A phenylalanine sits on a helix, flanked by an arginine and a glutamate, at the site we are studying. It belongs to a DUF6894 domain-containing protein from Methylobacteriaceae, of which our sequence may be a single domain. The binder is a nanobody, numbered sequentially rather than by an antibody scheme. Every structure and outcome here comes from computation, with no affinity measured.

The target: MPRYFFDVEDGVRTVDEVGTELEGPQAAALEAIKTMLEIGRFEAVIKNERRLNVLVRNEQGSPIYRTEMLIGAIWFIDEGHGAGSNL

The starting nanobody: QVQLQESGGGLVQAGGSLRLSCAASGRTEPPISMGWFRQAPGKEREFVAAVLVASGRTYNADSVKGRFTISRDNAKNTVSLQMNSLKPEDTAVYYCAANDYFSTEPSEYTYWGQGTQVTVSS

Predicted starting complex, target first:
């Protein structure tokens, strides 16, 4: 089966040097979406902006698919204060 | 359906190292997450470490952070747990687990290995 590589960027770029064997490019695209969503879900953080993307490369190192999640958020109350005194 | 088989458990002195391995078989698509849980006598099963198979992103329990490293190898359905600086408190049965989403809760995992004993002596 073809091998695909999934590079993650979330403020820091992490290159996948191991790869995963999948049926083809459609399966790799779906895996990129799934892994992006799992990272976003488990590493959820309260911020007004969050960016996360996954780049899929084939065995030749060529990009074939990119998926990106951008979260924009707004407080309607004064929870977004800058004091940070509560722990 | 996924079948998981652990290997690499055993007896080791405190401060020593062990490497556990887990092979998955029985389906062509890799699971979304693979990882390790452990259960000491009289305690509930607890999360140790997991990897998201597609990206290699890893998560570790605080109690093993810096000492245990989960990795996936070039074989597409195999994960390993390198356990360094072992303590008597690490004594447990270690279970490989797989799931179609990531969680630290053992009740959410669908596929389990039989377990491998790790014993750390003082």
């Amino acid at each position: 089966m073809p091998r695909y590589f999934f590079d993650v960027e979330d403020g820091v770029r992490t290159v996948d040097e191991v790869g995963t064997e999948l049926e083809g490019p459609q399966a790799a695209a779906l895996e990129a979406i799934k892994t992006m969503l799992e990272i976003g879900r488990f590493e959820a953080v309260i911020k007004n902006e969050r960016r996360l993307n996954v780049l899929v490369r084939n065995e030749q190192g060529s990009p074939i698919y990119r998926t990106e999640m951008l979260i924009g958020a707004i407080w309607f109350i004064d929870e977004g204060h800058g004091a940070g005194s509560n722990l | 359906q996924v079948q998981l088989q652990e290997s690499g458990g055993g007896l080791v002195q405190a401060g020593g190292s062990l490497r556990l391995s887990c092979a998955a078989s029985g389906r062509t698509e890799p699971p979304i997450s693979m990882g390790w849980f452990r259960q000491a006598p009289g305690k509930e099963r607890e999360f140790v470490a997991a990897v998201l198979v597609a990206s290699g992103r890893t998560y570790n329990a605080d109690s093993v952070k810096g000492r245990f490293t989960i990795s996936r190898d070039n074989a597409k359905n195999t994960v390993s747990l390198q356990m360094n600086s072992l303590k008597p408190e690490d004594t447990a049965v270690y279970y490989c687990a797989a799931n179609d989403y990531f969680s630290t809760e053992p009740s959410e995992y669908t596929y389990w290995g039989q377990g491998t004993q790790v014993t750390v002596s003082s």

That phenylalanine is the target's F42. Each candidate makes one swap in the running best, initially the starting nanobody.

## Isoleucine at 57

The binder's R57, in CDR2, forms salt bridges with the target's D10 and E43 and lies against I39. Would R57I be expected to raise or lower binding? Lower it sharply, most likely. No reliable pose emerges, probably because isoleucine cannot pair with those acids.

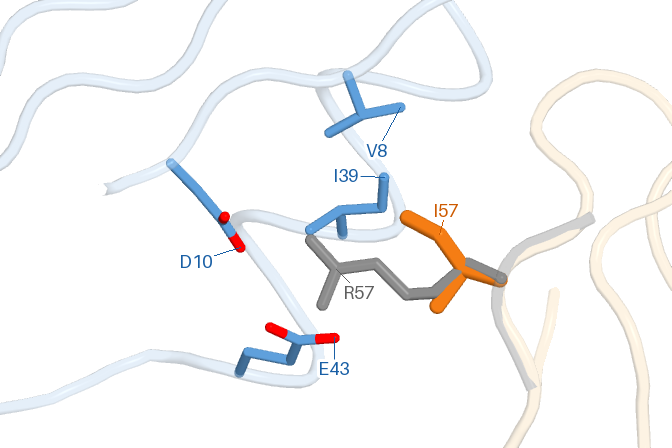
R57I overlaid on the earlier pose near D10, I39 and E43, with the old side chain gray, the new orange and target residues blue. Each close-up shows one of several predicted models, with close polar atoms joined by dashes; the discussion ignores those that don't recur across predictions.

## Glycine at 52

L52, also in CDR2, rests on the target's helix at E38 and I39. Might L52G be expected to bind more poorly? Yes, far poorer binding is predicted. The complex becomes uncertain; glycine presumably leaves a hollow and loosens the loop.

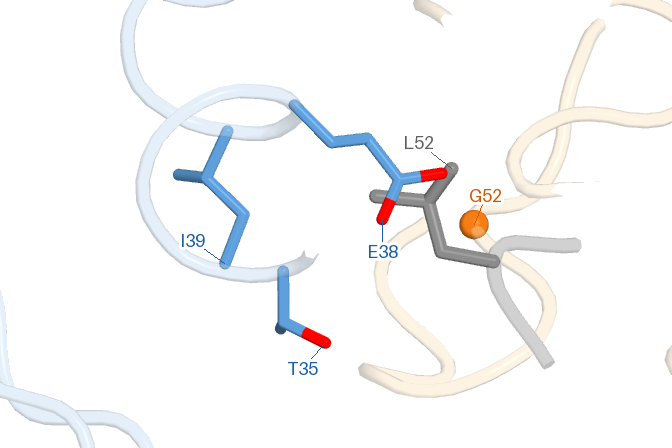
L52G beside the target's T35, E38 and I39.

## Valine at 102

In CDR3, F102 touches the target's F42 and hydrogen-bonds through its backbone to E38 and R41. Does F102V damage predicted binding? It doesn't; computed binding improves, and this becomes the running best. Valine keeps the same contacts, so they don't explain the gain, but the ring appears dispensable.

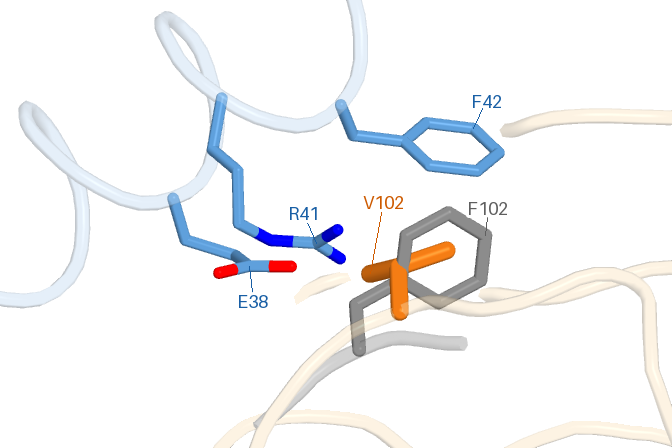
F102V with the target's E38, R41 and F42.

## Tyrosine at 54

CDR2's A54 now nestles against the target's F6 and E31, its backbone bonded to T20. Is A54Y expected to strengthen or weaken binding? Weaken it greatly, the prediction says. The nanobody finds no convincing placement, suggesting that the ring is too large here.

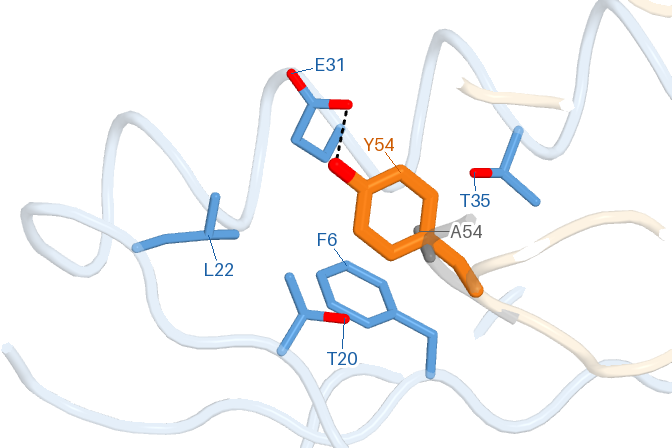
A54Y among the target's F6, T20, E31 and T35.

## Lysine at 57

Back to R57, which pairs with the target's D10 and E43. Might R57K be predicted to bind less well? Yes, poorer binding is expected. Lysine retains the salt bridges and the I39 contact, but the binder's I32 leaves the target's K34, and its A54 leaves F6. Charge seems only part of the job; arginine's reach and flat tip may also seat the binder.

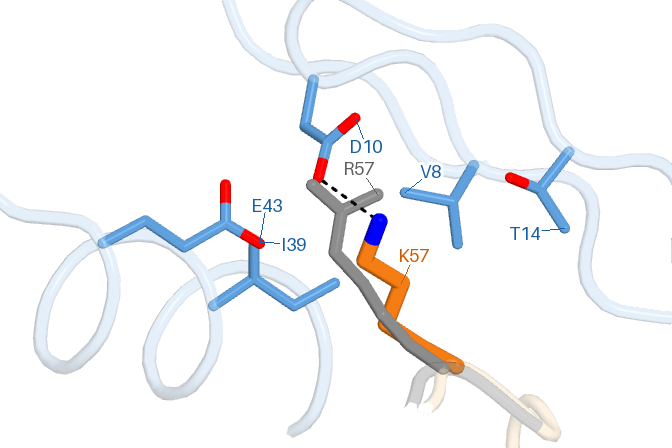
R57K near the target's D10, I39 and E43.

## Glutamate at 102

The binder's V102 holds the target's E38 and R41 by its backbone and touches F42. Does V102E harm the modelled binding? It does, severely. Glutamate makes no lasting contact, and the binder's S33 and F47 newly meet E38 and F42. Repulsion from E38 and the loss of a nonpolar side chain plausibly shift the pose.

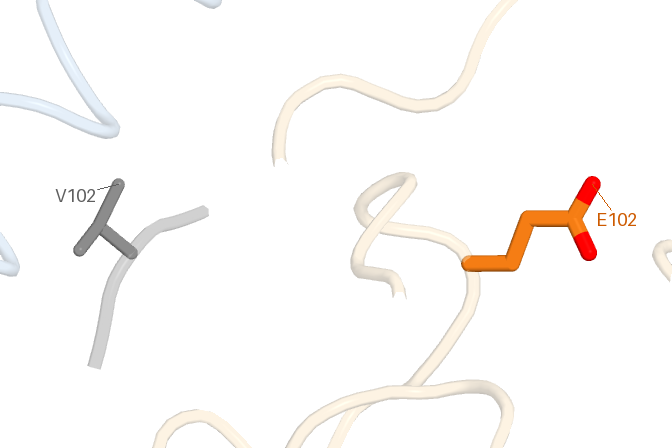
V102E, with the old binder overlaid on the new pose and no target residue close enough to draw.

## Histidine at 59

CDR2's Y59 leans on the target's F42 and E43 and hydrogen-bonds to the latter. Which way would Y59H move predicted binding? Far down, most likely. No trustworthy pose results. The shorter, more polar histidine may be unable to cover F42 while reaching E43.

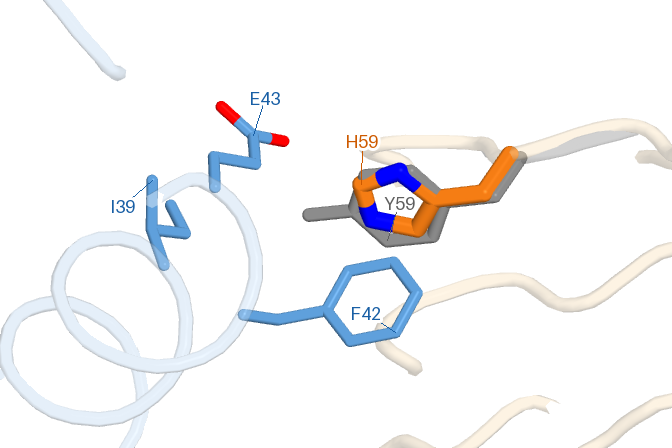
Y59H facing the target's I39, F42 and E43.

## Tryptophan at 52

L52 sits against the target's E38 and I39. Would L52W be expected to bind more weakly? Yes, weaker binding is predicted. Tryptophan keeps those neighbors and adds F42, but the binder's Y59 loses its bond to E43, while its I32 and A54 part from K34 and F6. Alongside the glycine result, this suggests a space suited to a medium side chain.

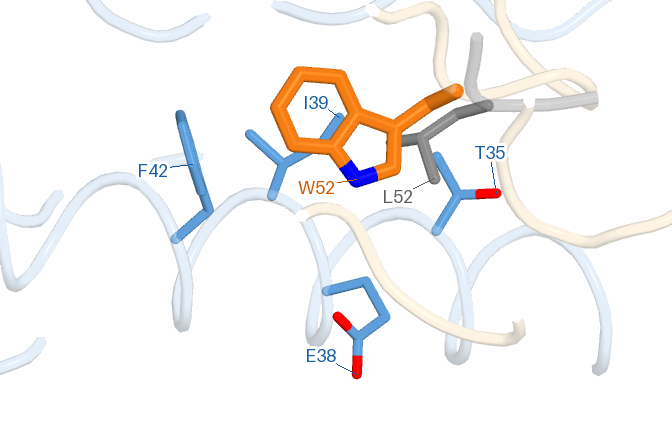
L52W against the target's E38, I39 and F42.

## Serine at 101

CDR3's Y101 lies along the target's R41. Does Y101S hurt predicted binding? It doesn't; modelled binding improves, and the swap joins F102V in the running best. Serine only grazes E38 and R41, so no new contact accounts for this. Perhaps less bulk lets the loop settle.

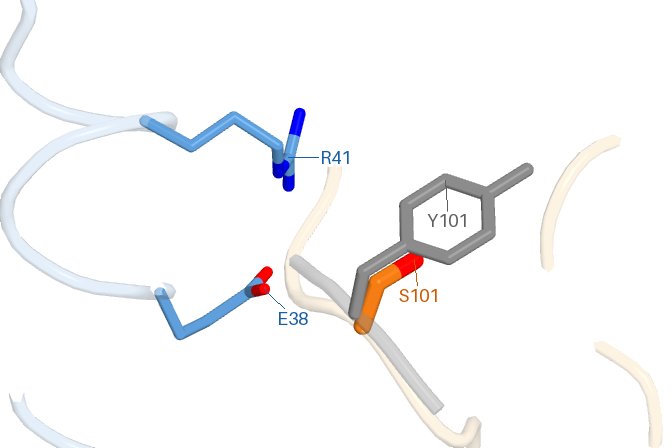
Y101S beside the target's E38 and R41.

## Arginine at 103

Nearby, the binder's S103 just brushes the target's F42. Would S103R be expected to help or hinder binding? Hinder it badly, most likely. The pose becomes unreliable, possibly because a long cation crowds the loop and repels the target's R41.

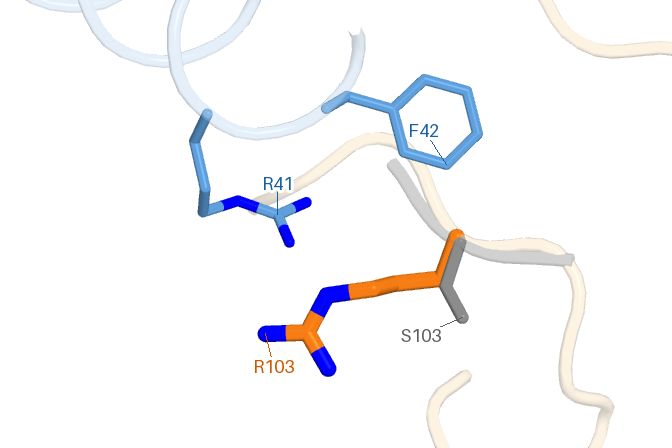
S103R overlaid on the earlier pose, near the target's R41 and F42.

## Isoleucine at 54

The binder's A54 touches the target's F6 and E31. Might A54I be expected to bind more poorly? No; it is predicted to bind better, and we carry it forward. Isoleucine reaches T20 and T35 as well. The binder's S55 and N74 gain hydrogen bonds to T35 and T20 respectively, though its V53 loses a backbone bond to T20. Isoleucine seems to fill room that alanine leaves empty and tyrosine overflows.

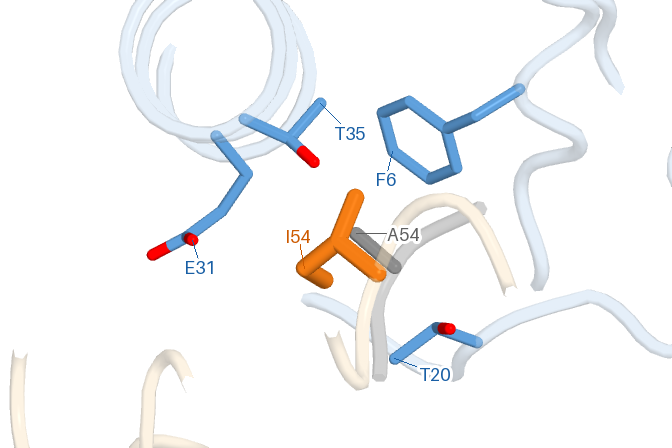
A54I among the target's F6, T20, E31 and T35.

## Leucine at 54

The binder's I54 now spans the target's F6, T20, E31 and T35. Does I54L damage computed binding? It does; predicted binding suffers greatly. Leucine misses T35, the binder's S55 also lets go of T35, and its N74 no longer rests on T20. These side chains are isomers, so shape is the likely cause: isoleucine branches closer to the backbone.

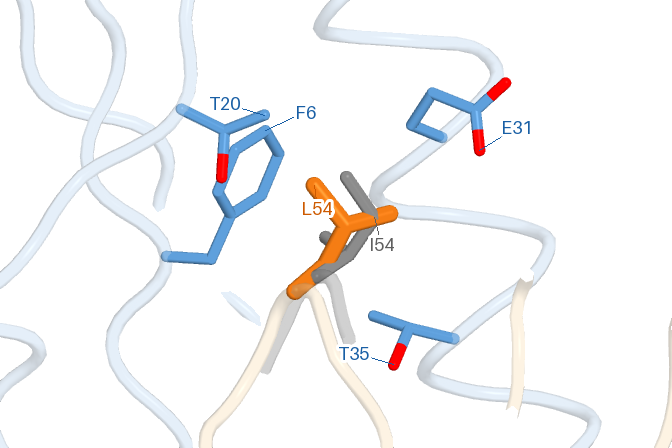
I54L with the target's F6, T20, E31 and T35.

## Tyrosine at 32

In CDR1, I32 meets the target's K34 and E38. Would I32Y be expected to raise or lower binding? Lower it greatly, most likely. Tyrosine keeps those contacts and bonds to the backbone of the target's T35, but the binder's S55 loses T35 and its N74 stops resting on T20. The new bond apparently comes at its neighbors' expense.

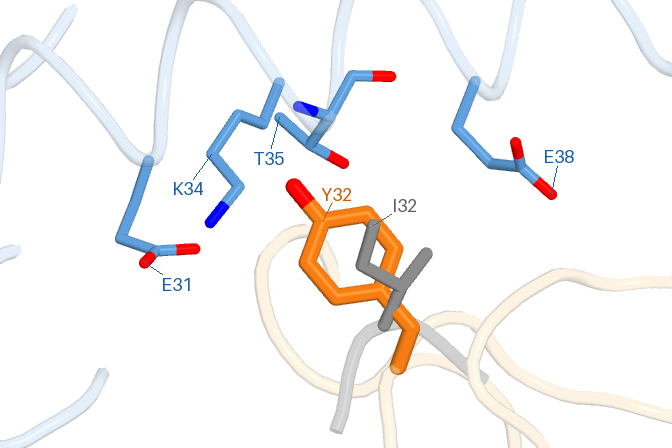
I32Y beside the target's K34, T35 and E38.

## Arginine at 59

The binder's Y59 covers the target's F42 and bonds to E43. Might Y59R be predicted to bind less well? Yes, much poorer binding is expected. Arginine still touches F42 but loses E43, despite their opposite charges. Tyrosine's rigid ring probably places its hydroxyl in a way a flexible chain cannot match.

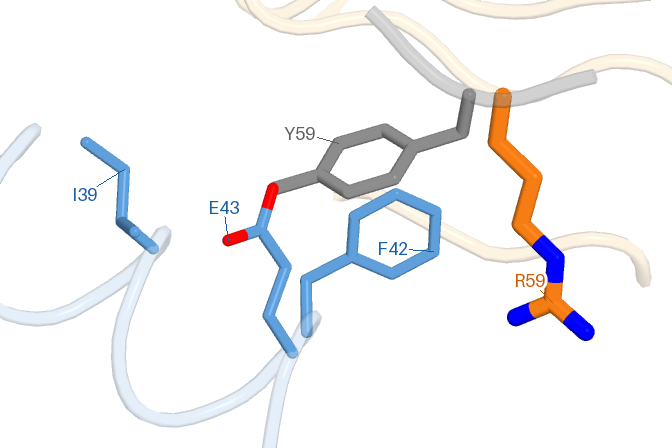
Y59R near the target's F42 and E43.

## Methionine at 30

CDR1's P30 is only faintly in touch with the target's L22. Does P30M impair predicted binding? It doesn't; computed binding is stable, and the running best keeps proline. Methionine settles on the target's T20, a contact that seems to add little.

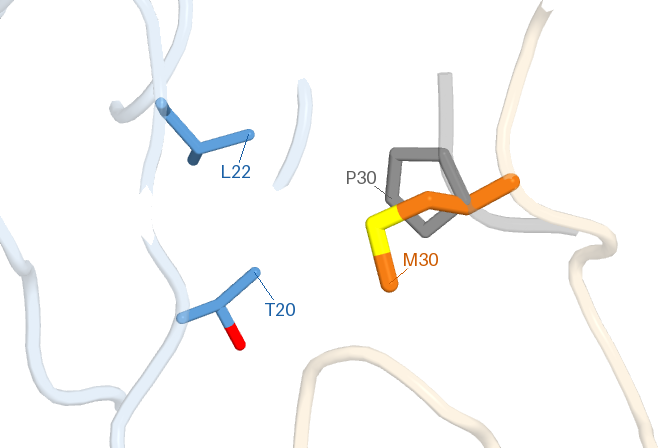
P30M near the target's T20 and L22.

## Lysine at 59

Consider Y59 again, against the target's F42 and E43. Is Y59K predicted to raise or lower binding? Lower it steeply, most likely. Like arginine, lysine keeps F42 and loses E43. A nearby acid, it seems, does not guarantee a salt bridge.

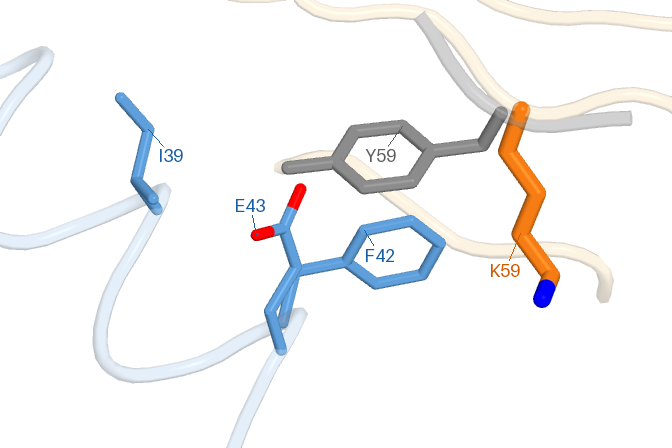
Y59K near the target's F42 and E43.

## Glycine at 101

The binder's S101 skims the target's E38 and R41. Might S101G be expected to bind more poorly? No; similar binding is predicted, and serine stays. Glycine only brushes E38, which suggests that serine's earlier benefit comes from being small, with little help from its hydroxyl.

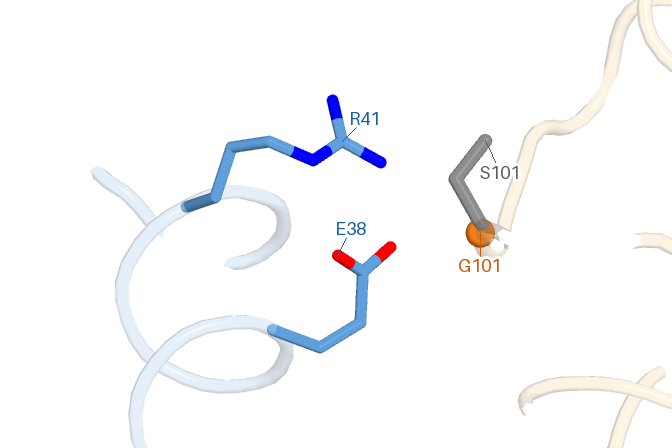
S101G beside the target's E38 and R41.

## Tyrosine at 55

CDR2's S55 sits against the target's T35 and hydrogen-bonds to it. Does S55Y damage modelled binding? It does, heavily. No dependable pose remains, probably because the ring cannot fit where serine's short hydroxyl reaches.

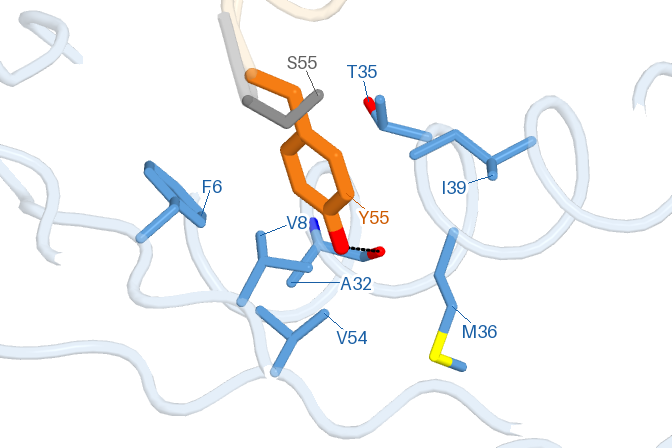
S55Y among target residues including F6, V8, T35 and I39.

## What this target wants

The overall best carries A54I/Y101S/F102V and is predicted to bind far better than the start, with a confidently modelled interface.

Its sequence: QVQLQESGGGLVQAGGSLRLSCAASGRTEPPISMGWFRQAPGKEREFVAAVLVISGRTYNADSVKGRFTISRDNAKNTVSLQMNSLKPEDTAVYYCAANDSVSTEPSEYTYWGQGTQVTVSS

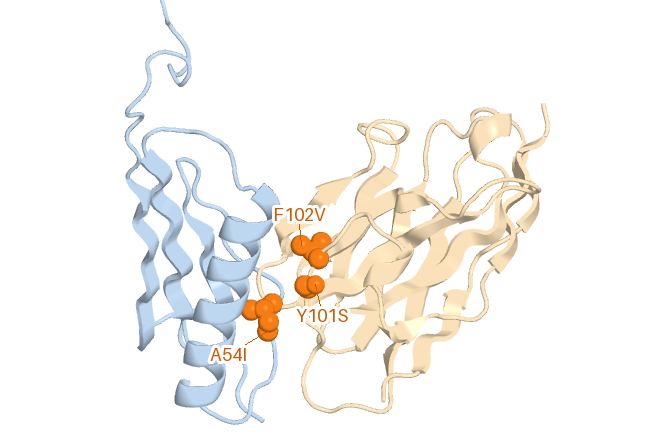
The final complex, with the target pale blue, the binder pale orange and the changed side chains as orange spheres.

The predictions favor a closely fitted CDR2. They want leucine at 52 against the target's E38 and I39, isoleucine at 54 among F6, T20, E31 and T35, and a small serine at 55 bonding to T35. Arginine at 57 pairs with D10 and E43, and tyrosine at 59 joins F42 to E43.

In CDR3 they favor a small residue at 101, valine at 102 with its backbone bonded to E38 and R41, and serine over arginine at 103. In CDR1, isoleucine is preferred to tyrosine at 32, while position 30 accepts proline or methionine. The framework's R72 and N74 contact the target's D16 and T20 respectively, though neither is tested by a swap.

The predictions argue against large rings at 32, 52, 54 and 55, glycine at 52, an acid at 102, and a positive charge at 59. Even conservative swaps such as I54L and R57K are expected to cost binding, so judge each side chain by its shape and by whether its neighbors keep their contacts.